The target was a radical SAM protein from Bacillota.

Target sequence: MKNFDKEQYESDFNSLHHILNMYQRNHLFQDATPLTLSFLVTNRCNLRCKHCFNHDVDKSLIEKVRKELTLDEIEKMSKSMGFFLNALLCGGEPFLREDLYEIVRLFRMNNHAKAFSSSTNGQLTDKIIKQMEHISNYSKYENYSLNFSFEGFENENDEIRGKGTFKKSIETWNECKKLNKIYGNIIQNVVVTMNSVNQETLPDFFKWVYETLKPDSVMMLLVRQSPRGGEYLKEVEPKNYENARKILEQYTLQGLNGRCDKPTTYIPASQYYYTNRTLKSGKREFMCYAGKHGAFIDFDGEVNVCEVFNDVTCNNKPVSMGNLRDYDMDFIKLWNSEQALKVKNMVNRHKVCEQCTHETEGILPSLYFEPNFFGIESIESNK

Starting binder: GREEFFAELDRQNEERMEKLLSAILEAAERGDKEGYRRELEKYLEFNREMFRAIEEFVERERR

Backbone model:
Amino acid sequence: MKNFDKEQYESDFNSLHHILNMYQRNHLFQDATPLTLSFLVTNRCNLRCKHCFNHDVDKSLIEKVRKELTLDEIEKMSKSMGFFLNALLCGGEPFLREDLYEIVRLFRMNNHAKAFSSSTNGQLTDKIIKQMEHISNYSKYENYSLNFSFEGFENENDEIRGKGTFKKSIETWNECKKLNKIYGNIIQNVVVTMNSVNQETLPDFFKWVYETLKPDSVMMLLVRQSPRGGEYLKEVEPKNYENARKILEQYTLQGLNGRCDKPTTYIPASQYYYTNRTLKSGKREFMCYAGKHGAFIDFDGEVNVCEVFNDVTCNNKPVSMGNLRDYDMDFIKLWNSEQALKVKNMVNRHKVCEQCTHETEGILPSLYFEPNFFGIESIESNK
Amino acid sequence: GREEFFAELDRQNEERMEKLLSAILEAAERGDKEGYRRELEKYLEFNREMFRAIEEFVERERR
Repeated sequence: MKNFDKEQYESDFNSLHHILNMYQRNHLFQDATPLTLSFLVTNRCNLRCKHCFNHDVDKSLIEKVRKELTLDEIEKMSKSMGFFLNALLCGGEPFLREDLYEIVRLFRMNNHAKAFSSSTNGQLTDKIIKQMEHISNYSKYENYSLNFSFEGFENENDEIRGKGTFKKSIETWNECKKLNKIYGNIIQNVVVTMNSVNQETLPDFFKWVYETLKPDSVMMLLVRQSPRGGEYLKEVEPKNYENARKILEQYTLQGLNGRCDKPTTYIPASQYYYTNRTLKSGKREFMCYAGKHGAFIDFDGEVNVCEVFNDVTCNNKPVSMGNLRDYDMDFIKLWNSEQALKVKNMVNRHKVCEQCTHETEGILPSLYFEPNFFGIESIESNK
Repeated sequence: GREEFFAELDRQNEERMEKLLSAILEAAERGDKEGYRRELEKYLEFNREMFRAIEEFVERERR
């Protein structure tokens, strides 16, 4: 392969093999902390995006929302947990939480977590820059992934996220680029949720993103759960998804020209390949490991196997593993409770899992067992 | 126990893992796309075998 760096490949491969071992060995034991944590640090948000599934994010109700976990509660929880690999610190808008950098610090100190990410709507420039400055300065040798949510060009984006939001996000994007020239440890990505409004223009938008914004990566999601603006937003044609994913694959592999020399390059391609097959067939083709490899923690300490299960009911009651506050913030005790085991047993058996395209809490680890994990079949070579 | 099981599993498969990685690196270095794919498939099967062995160990511990 052209420009193959054997030493770098060997290092990357050994890192992936080590990660795989952690997934294989950790999740089967009762005392194991899940390796992937999705934590909604707040349910507050400054926008009311049409595709959002968080119905409690009404600005008029902010003061009436259930109480967020305090930093002291989060510290207690972190001390009850062992090592975990990565944390997705999200919410409504995570940068409304002014102590976000302290949460990062706690997980690094107590759990040795290495990989952190947050998605942002990009509107709160000063808050975002202030928090990112703290995070970047505190942890100079560790990267933080900042995922800017865009829903297409200005017209499509602003239809979904609100008037003026595209321009403001670009402003914040540029300010973060300036900050990153100082610190060098911000991974700055674009995340797009394909929907009925933007599905046909995303190939052109992705080209523009790569050529103009020059992000570290671009991720594509699907609208899921119950979007605020209506179910029509979920009406995505598999052909449009396929067209868009092929553009992402071309740019993700830019400069590779038939190379398969970086094992981690294929994880996004494998996700898009299987998502496309699920859209075409209506059936998910792989085992989900939510409730084993990954956990979801809501802003108020409610725990589930994944974010999608927040919409699941059983006997007209919301499905939940329980609330951390009822367990004195002891995550492992909650995680291994009788109720938690009942919820874990619903994974792969509940109809919500049958067509699921959710990629974070449970799907990524399962890709380690698929022939396409390294992207061989999902990266079309046209040979 | 658990630590003993994993230490033994690692010892039993150390040489196999080294051979798998070497074959992958050689195929990638020479630009052999089909060879690279074949060797990578062997690595994926090796991982499935390891996962199955771990599952069997956990099943025995529950009994």

All structures and binding outcomes described here were predicted by computation, not measured.

## Variant 1: F6M, I24Q, F57Q

With F6M, I24Q and F57Q, predicted affinity fell far below that of the starting design, which remained the current lead. In binder helix 1, F6 had rested against target R25 and F29, and I24 against target Y9 and F13. F57, in helix 2, had no consistent partner. The variant could not be placed reliably. Polar glutamine may have suited the aromatic Y9/F13 patch poorly, but no mutation was tested alone.

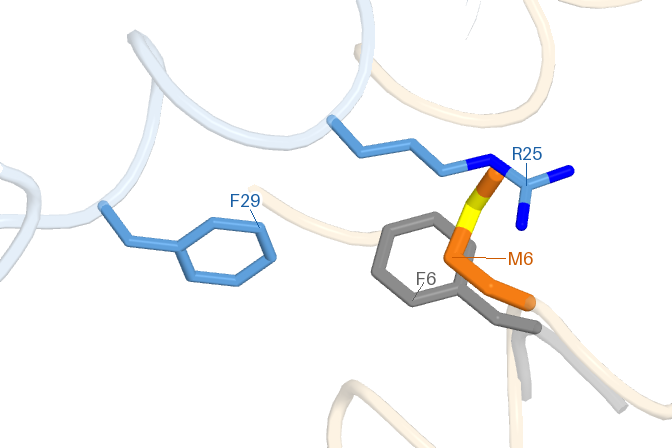
F6M overlaid on the earlier pose near target R25 and F29, with the old side chain gray, the new one orange and target residues blue. The close-ups each come from a single predicted structure, whose polar contacts are dashed; a bond that most other predictions lack is treated as absent in the text.

## Variant 2: A28R, E29I, Y43L

A28R, E29I and Y43L left the modelled hold on the target far looser, with no dependable pose. In helix 1, A28 and E29 had touched target F4, and E29 had formed a salt bridge with target K6. In helix 2, Y43 had contacted target F13, H17 and L20, hydrogen-bonding to H17. Crowding by arginine or the loss of either polar interaction could have been responsible.

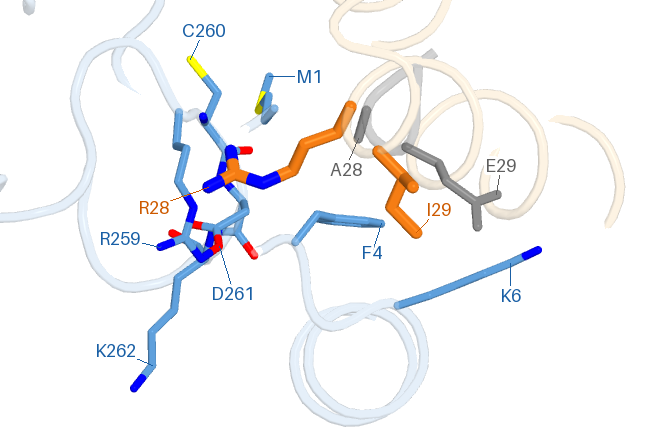
A28R and E29I overlaid on the earlier pose near target F4, K6 and D261.

## Variant 3: F6L, N13E, E41F

For F6L, N13E and E41F, predicted binding was higher, and this became the current lead. The pose shifted. In helix 1, L6 met target L28 instead of R25 and F29. N13 had lacked a steady partner, but E13 hydrogen-bonded to target H17 and N21 and formed a salt bridge with R25. In helix 2, F41 lay against target P371 and N372, where glutamate had only grazed P371.

The new polar network plausibly helped, though credit could not be divided. The gain came despite losing the salt bridge between binder E29 and target K6.

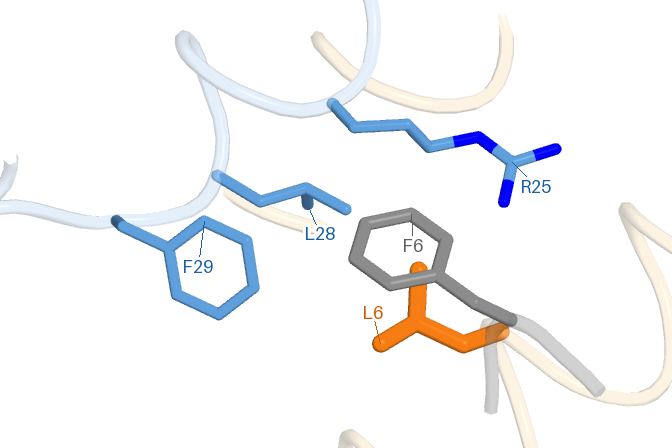
F6L beside target R25, L28 and F29.

## Variant 4: L9D, A27I, G31V

Predicted affinity diminished sharply with L9D, A27I and G31V, and no reliable pose emerged. In helix 1, L9 had leaned on target R25, while A27 had no steady contact. G31, in the connecting loop, had only brushed target M1 and C260. Aspartate might have weakened the helix, or valine strained a turn suited to glycine.

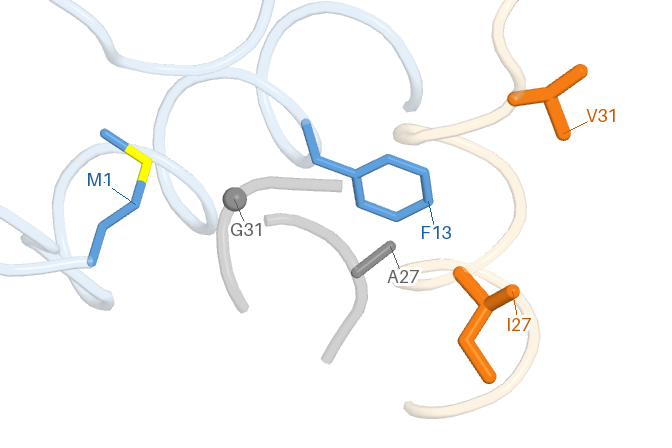
G31V and A27I overlaid on the earlier pose near target M1 and F13.

## Variant 5: L21I

L21I loosened the predicted hold relative to the current lead. In helix 1, leucine had reached target E10 and F13, whereas isoleucine kept only F13. Binder M17 also lost target F13, and binder L6 lost target L28, although the E29 salt bridge returned. Isoleucine branches closer to the backbone, so shape probably mattered here as well as hydrophobicity.

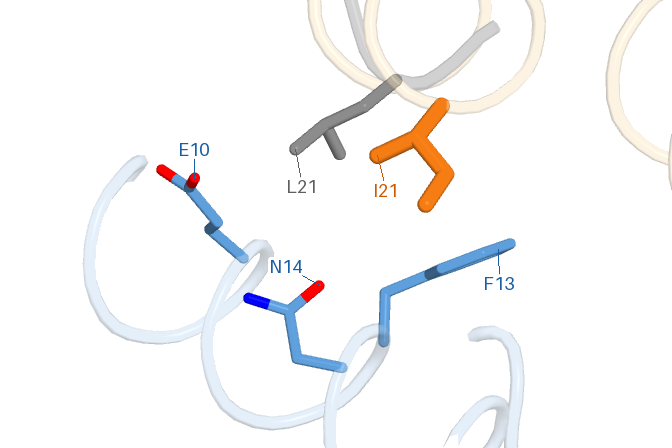
L21I beside target E10, F13 and N14.

## Variant 6: L25D

For L25D, computed binding was far lower, and the binder had no trustworthy placement. In helix 1, L25 had nestled among target K6, Y9 and E10. Aspartate likely removed nonpolar packing while bringing a negative charge close to E10.

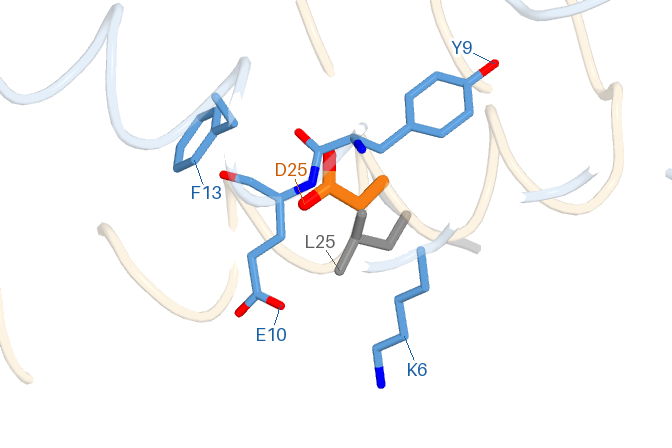
L25D overlaid on the earlier pose near target K6, Y9, E10 and F13.

## Variant 7: F41R

F41R improved predicted affinity and became the current lead. This helix 2 position traded target P371 and N372 for contact with I376 and a salt bridge to E380. Arginine seemed well suited, offering a nonpolar stem and a positive tip. Elsewhere, binder I24 regained contact with target Y9 and binder Y36 its hydrogen bond to Y9, while the E29 salt bridge re-formed, so the benefit may not have been purely local.

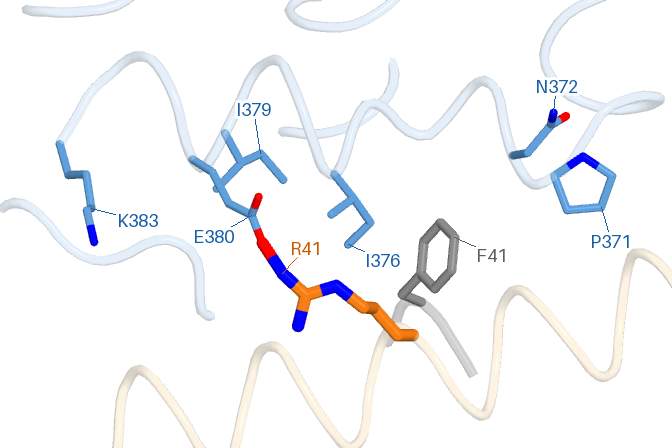
F41R beside target P371, N372, I376 and E380.

## Variant 8: E29R

E29R left the predicted hold far looser than in the current lead, without a convincing pose. The helix 1 glutamate had touched target F4 and paired with K6. Since variant 3 had improved without that salt bridge, its loss seemed an incomplete explanation. Arginine may also have repelled K6.

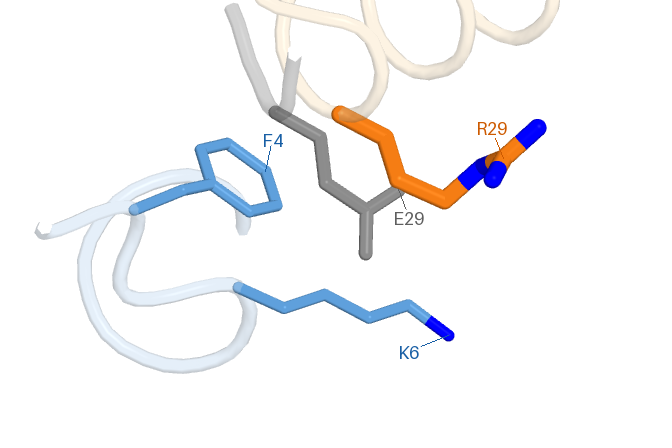
E29R beside target F4 and K6.

## Variant 9: I54F

For I54F, predicted binding was much lower. In helix 2, isoleucine had fitted against target Q24, R25, H27 and L28, and phenylalanine kept all but H27. The ring may have been too bulky, but so small a change in contacts did not explain the size of the drop.

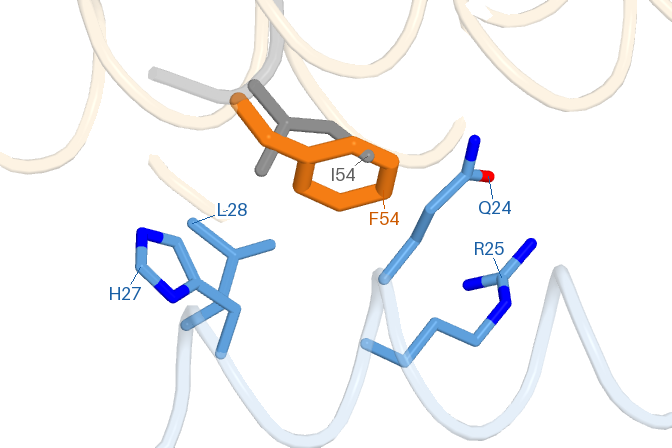
I54F beside target Q24, R25, H27 and L28.

## Variant 10: E13I

Predicted affinity dropped steeply with E13I, and the pose became uncertain. Isoleucine at this helix 1 position could replace neither the hydrogen bonds to target H17 and N21 nor the salt bridge to R25, suggesting that this patch needed a polar partner.

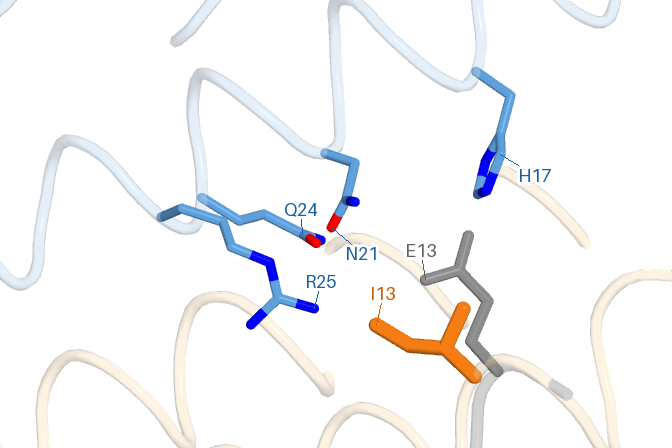
E13I beside target H17, N21, Q24 and R25.

## Variant 11: E13Q

E13Q loosened the modelled hold, though less than isoleucine had. Glutamine hydrogen-bonded to target N21 and R25 but gave up the salt bridge and the bond to H17. Because it closely matches glutamate in size, the comparison suggested that the charge itself contributed.

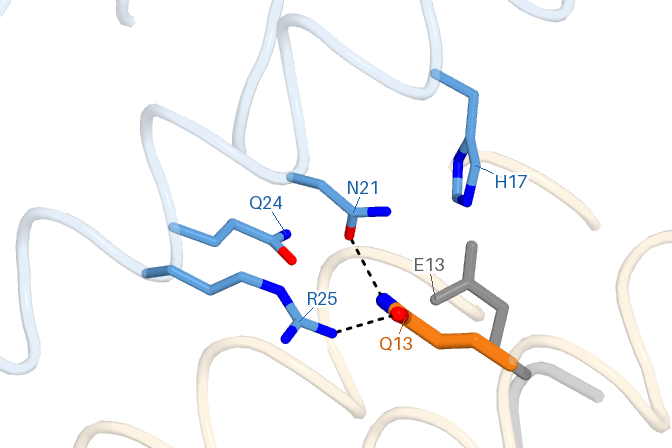
E13Q beside target H17, N21, Q24 and R25.

## Variant 12: M17I, E29V, F51I

For M17I, E29V and F51I, predicted binding was far lower, with no reliable placement. In helix 1, M17 had touched target H17, and E29 target F4 and K6. In helix 2, F51 had sat among target Q24, Y289 and F369. Lost reach, charge or aromatic packing could each have contributed.

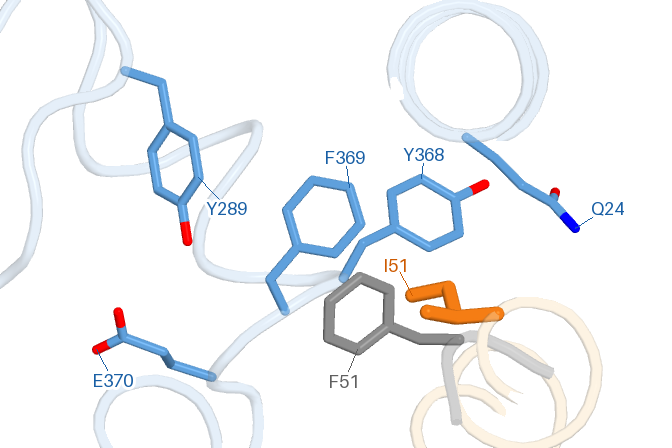
F51I near target Q24, Y289 and F369.

## Variant 13: A28V

A28V diminished predicted affinity relative to the current lead. In helix 1, valine kept alanine's contact with target F4 and added Y9, but binder Y36 lost its packing against Y9. Target I376 also switched partners from binder R41 to R37. The extra bulk may have displaced a more useful contact.

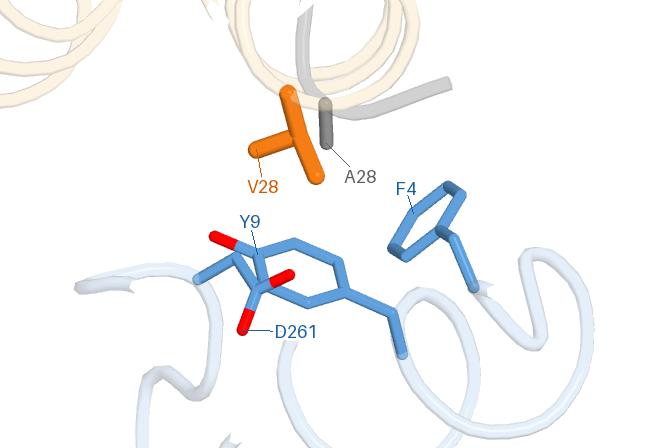
A28V beside target F4, Y9 and D261.

## Variant 14: A28G, K33W, Y36F

A28G, K33W and Y36F tightened the predicted hold, giving a new current lead. In helix 1, G28 only skimmed target F4. In helix 2, K33 had lacked a steady partner, but W33 lay against target F4, R259 and D261. F36 gave up tyrosine's hydrogen bonds to target Y9 and the C260 backbone, yet still touched both residues and added F4 and D261. Binder L25 also reached target F4, and binder R37 hydrogen-bonded to the target G258 backbone.

Glycine may have made room for an aromatic cluster around F4, though none of these mutations was isolated.

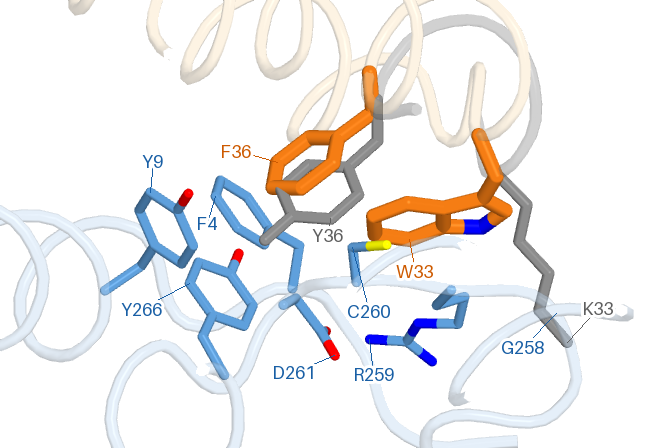
Y36F and K33W beside target F4, Y9, R259, C260 and D261.

## Variant 15: L25R, W33I, Y43M

For L25R, W33I and Y43M, computed binding was far lower than for the current lead, with no credible pose. In helix 1, arginine replaced a leucine set among target F4, K6, Y9 and E10. Helix 2 lost the rings facing target F4 and H17. The result fitted a need for nonpolar packing at binder position 25, but either ring could also have mattered.

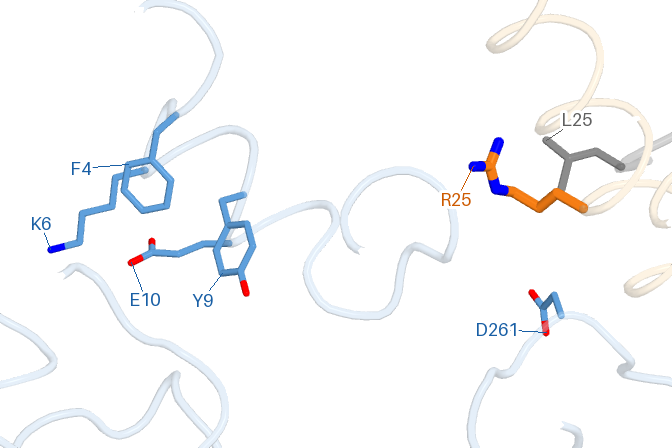
L25R overlaid on the earlier pose near target F4, K6, Y9 and E10.

## What the predictions favored

Variant 14 was the best design overall, with a confidently modelled interface and far better predicted binding than the start. It carried F6L, N13E, A28G, K33W, Y36F and E41R (by way of F41).

Final binder: GREEFLAELDRQEEERMEKLLSAILEAGERGDWEGFRRELRKYLEFNREMFRAIEEFVERERR

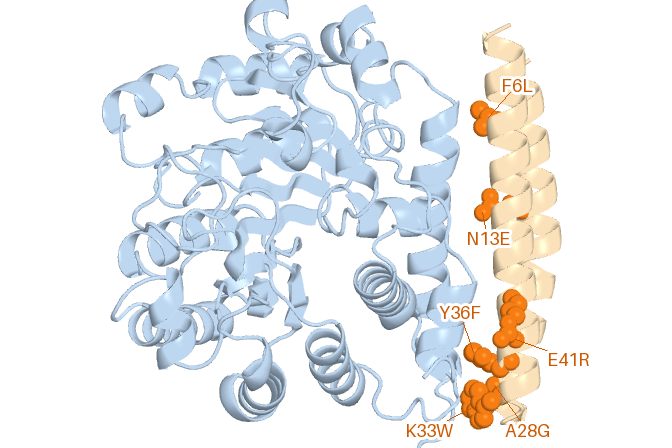
The final complex, with the target pale blue, the binder pale orange and side chains that differ from the start as orange spheres.

Single mutations gave the clearest guidance. The predictions favored glutamate at binder position 13, facing target H17, N21 and R25, and at 29, beside target K6. They favored leucine at 21 and 25 against the target helix bearing Y9, E10 and F13, and isoleucine at 54 near target H27 and L28. Arginine outperformed phenylalanine at 41, although in the final model it was binder R37 that paired with target E380.

Evidence from combined mutations favored a small residue at binder position 28 with aromatics at 33 and 36, around target F4 and the R259–D261 loop. Binder I24, Y43 and F51 also carried the interface and were replaced only in variants that fared poorly.

The predictions argued against removing the charge at binder position 13, reversing it at 29, introducing charge at 25, branching near the backbone at 21, and adding bulk at 28 or 54.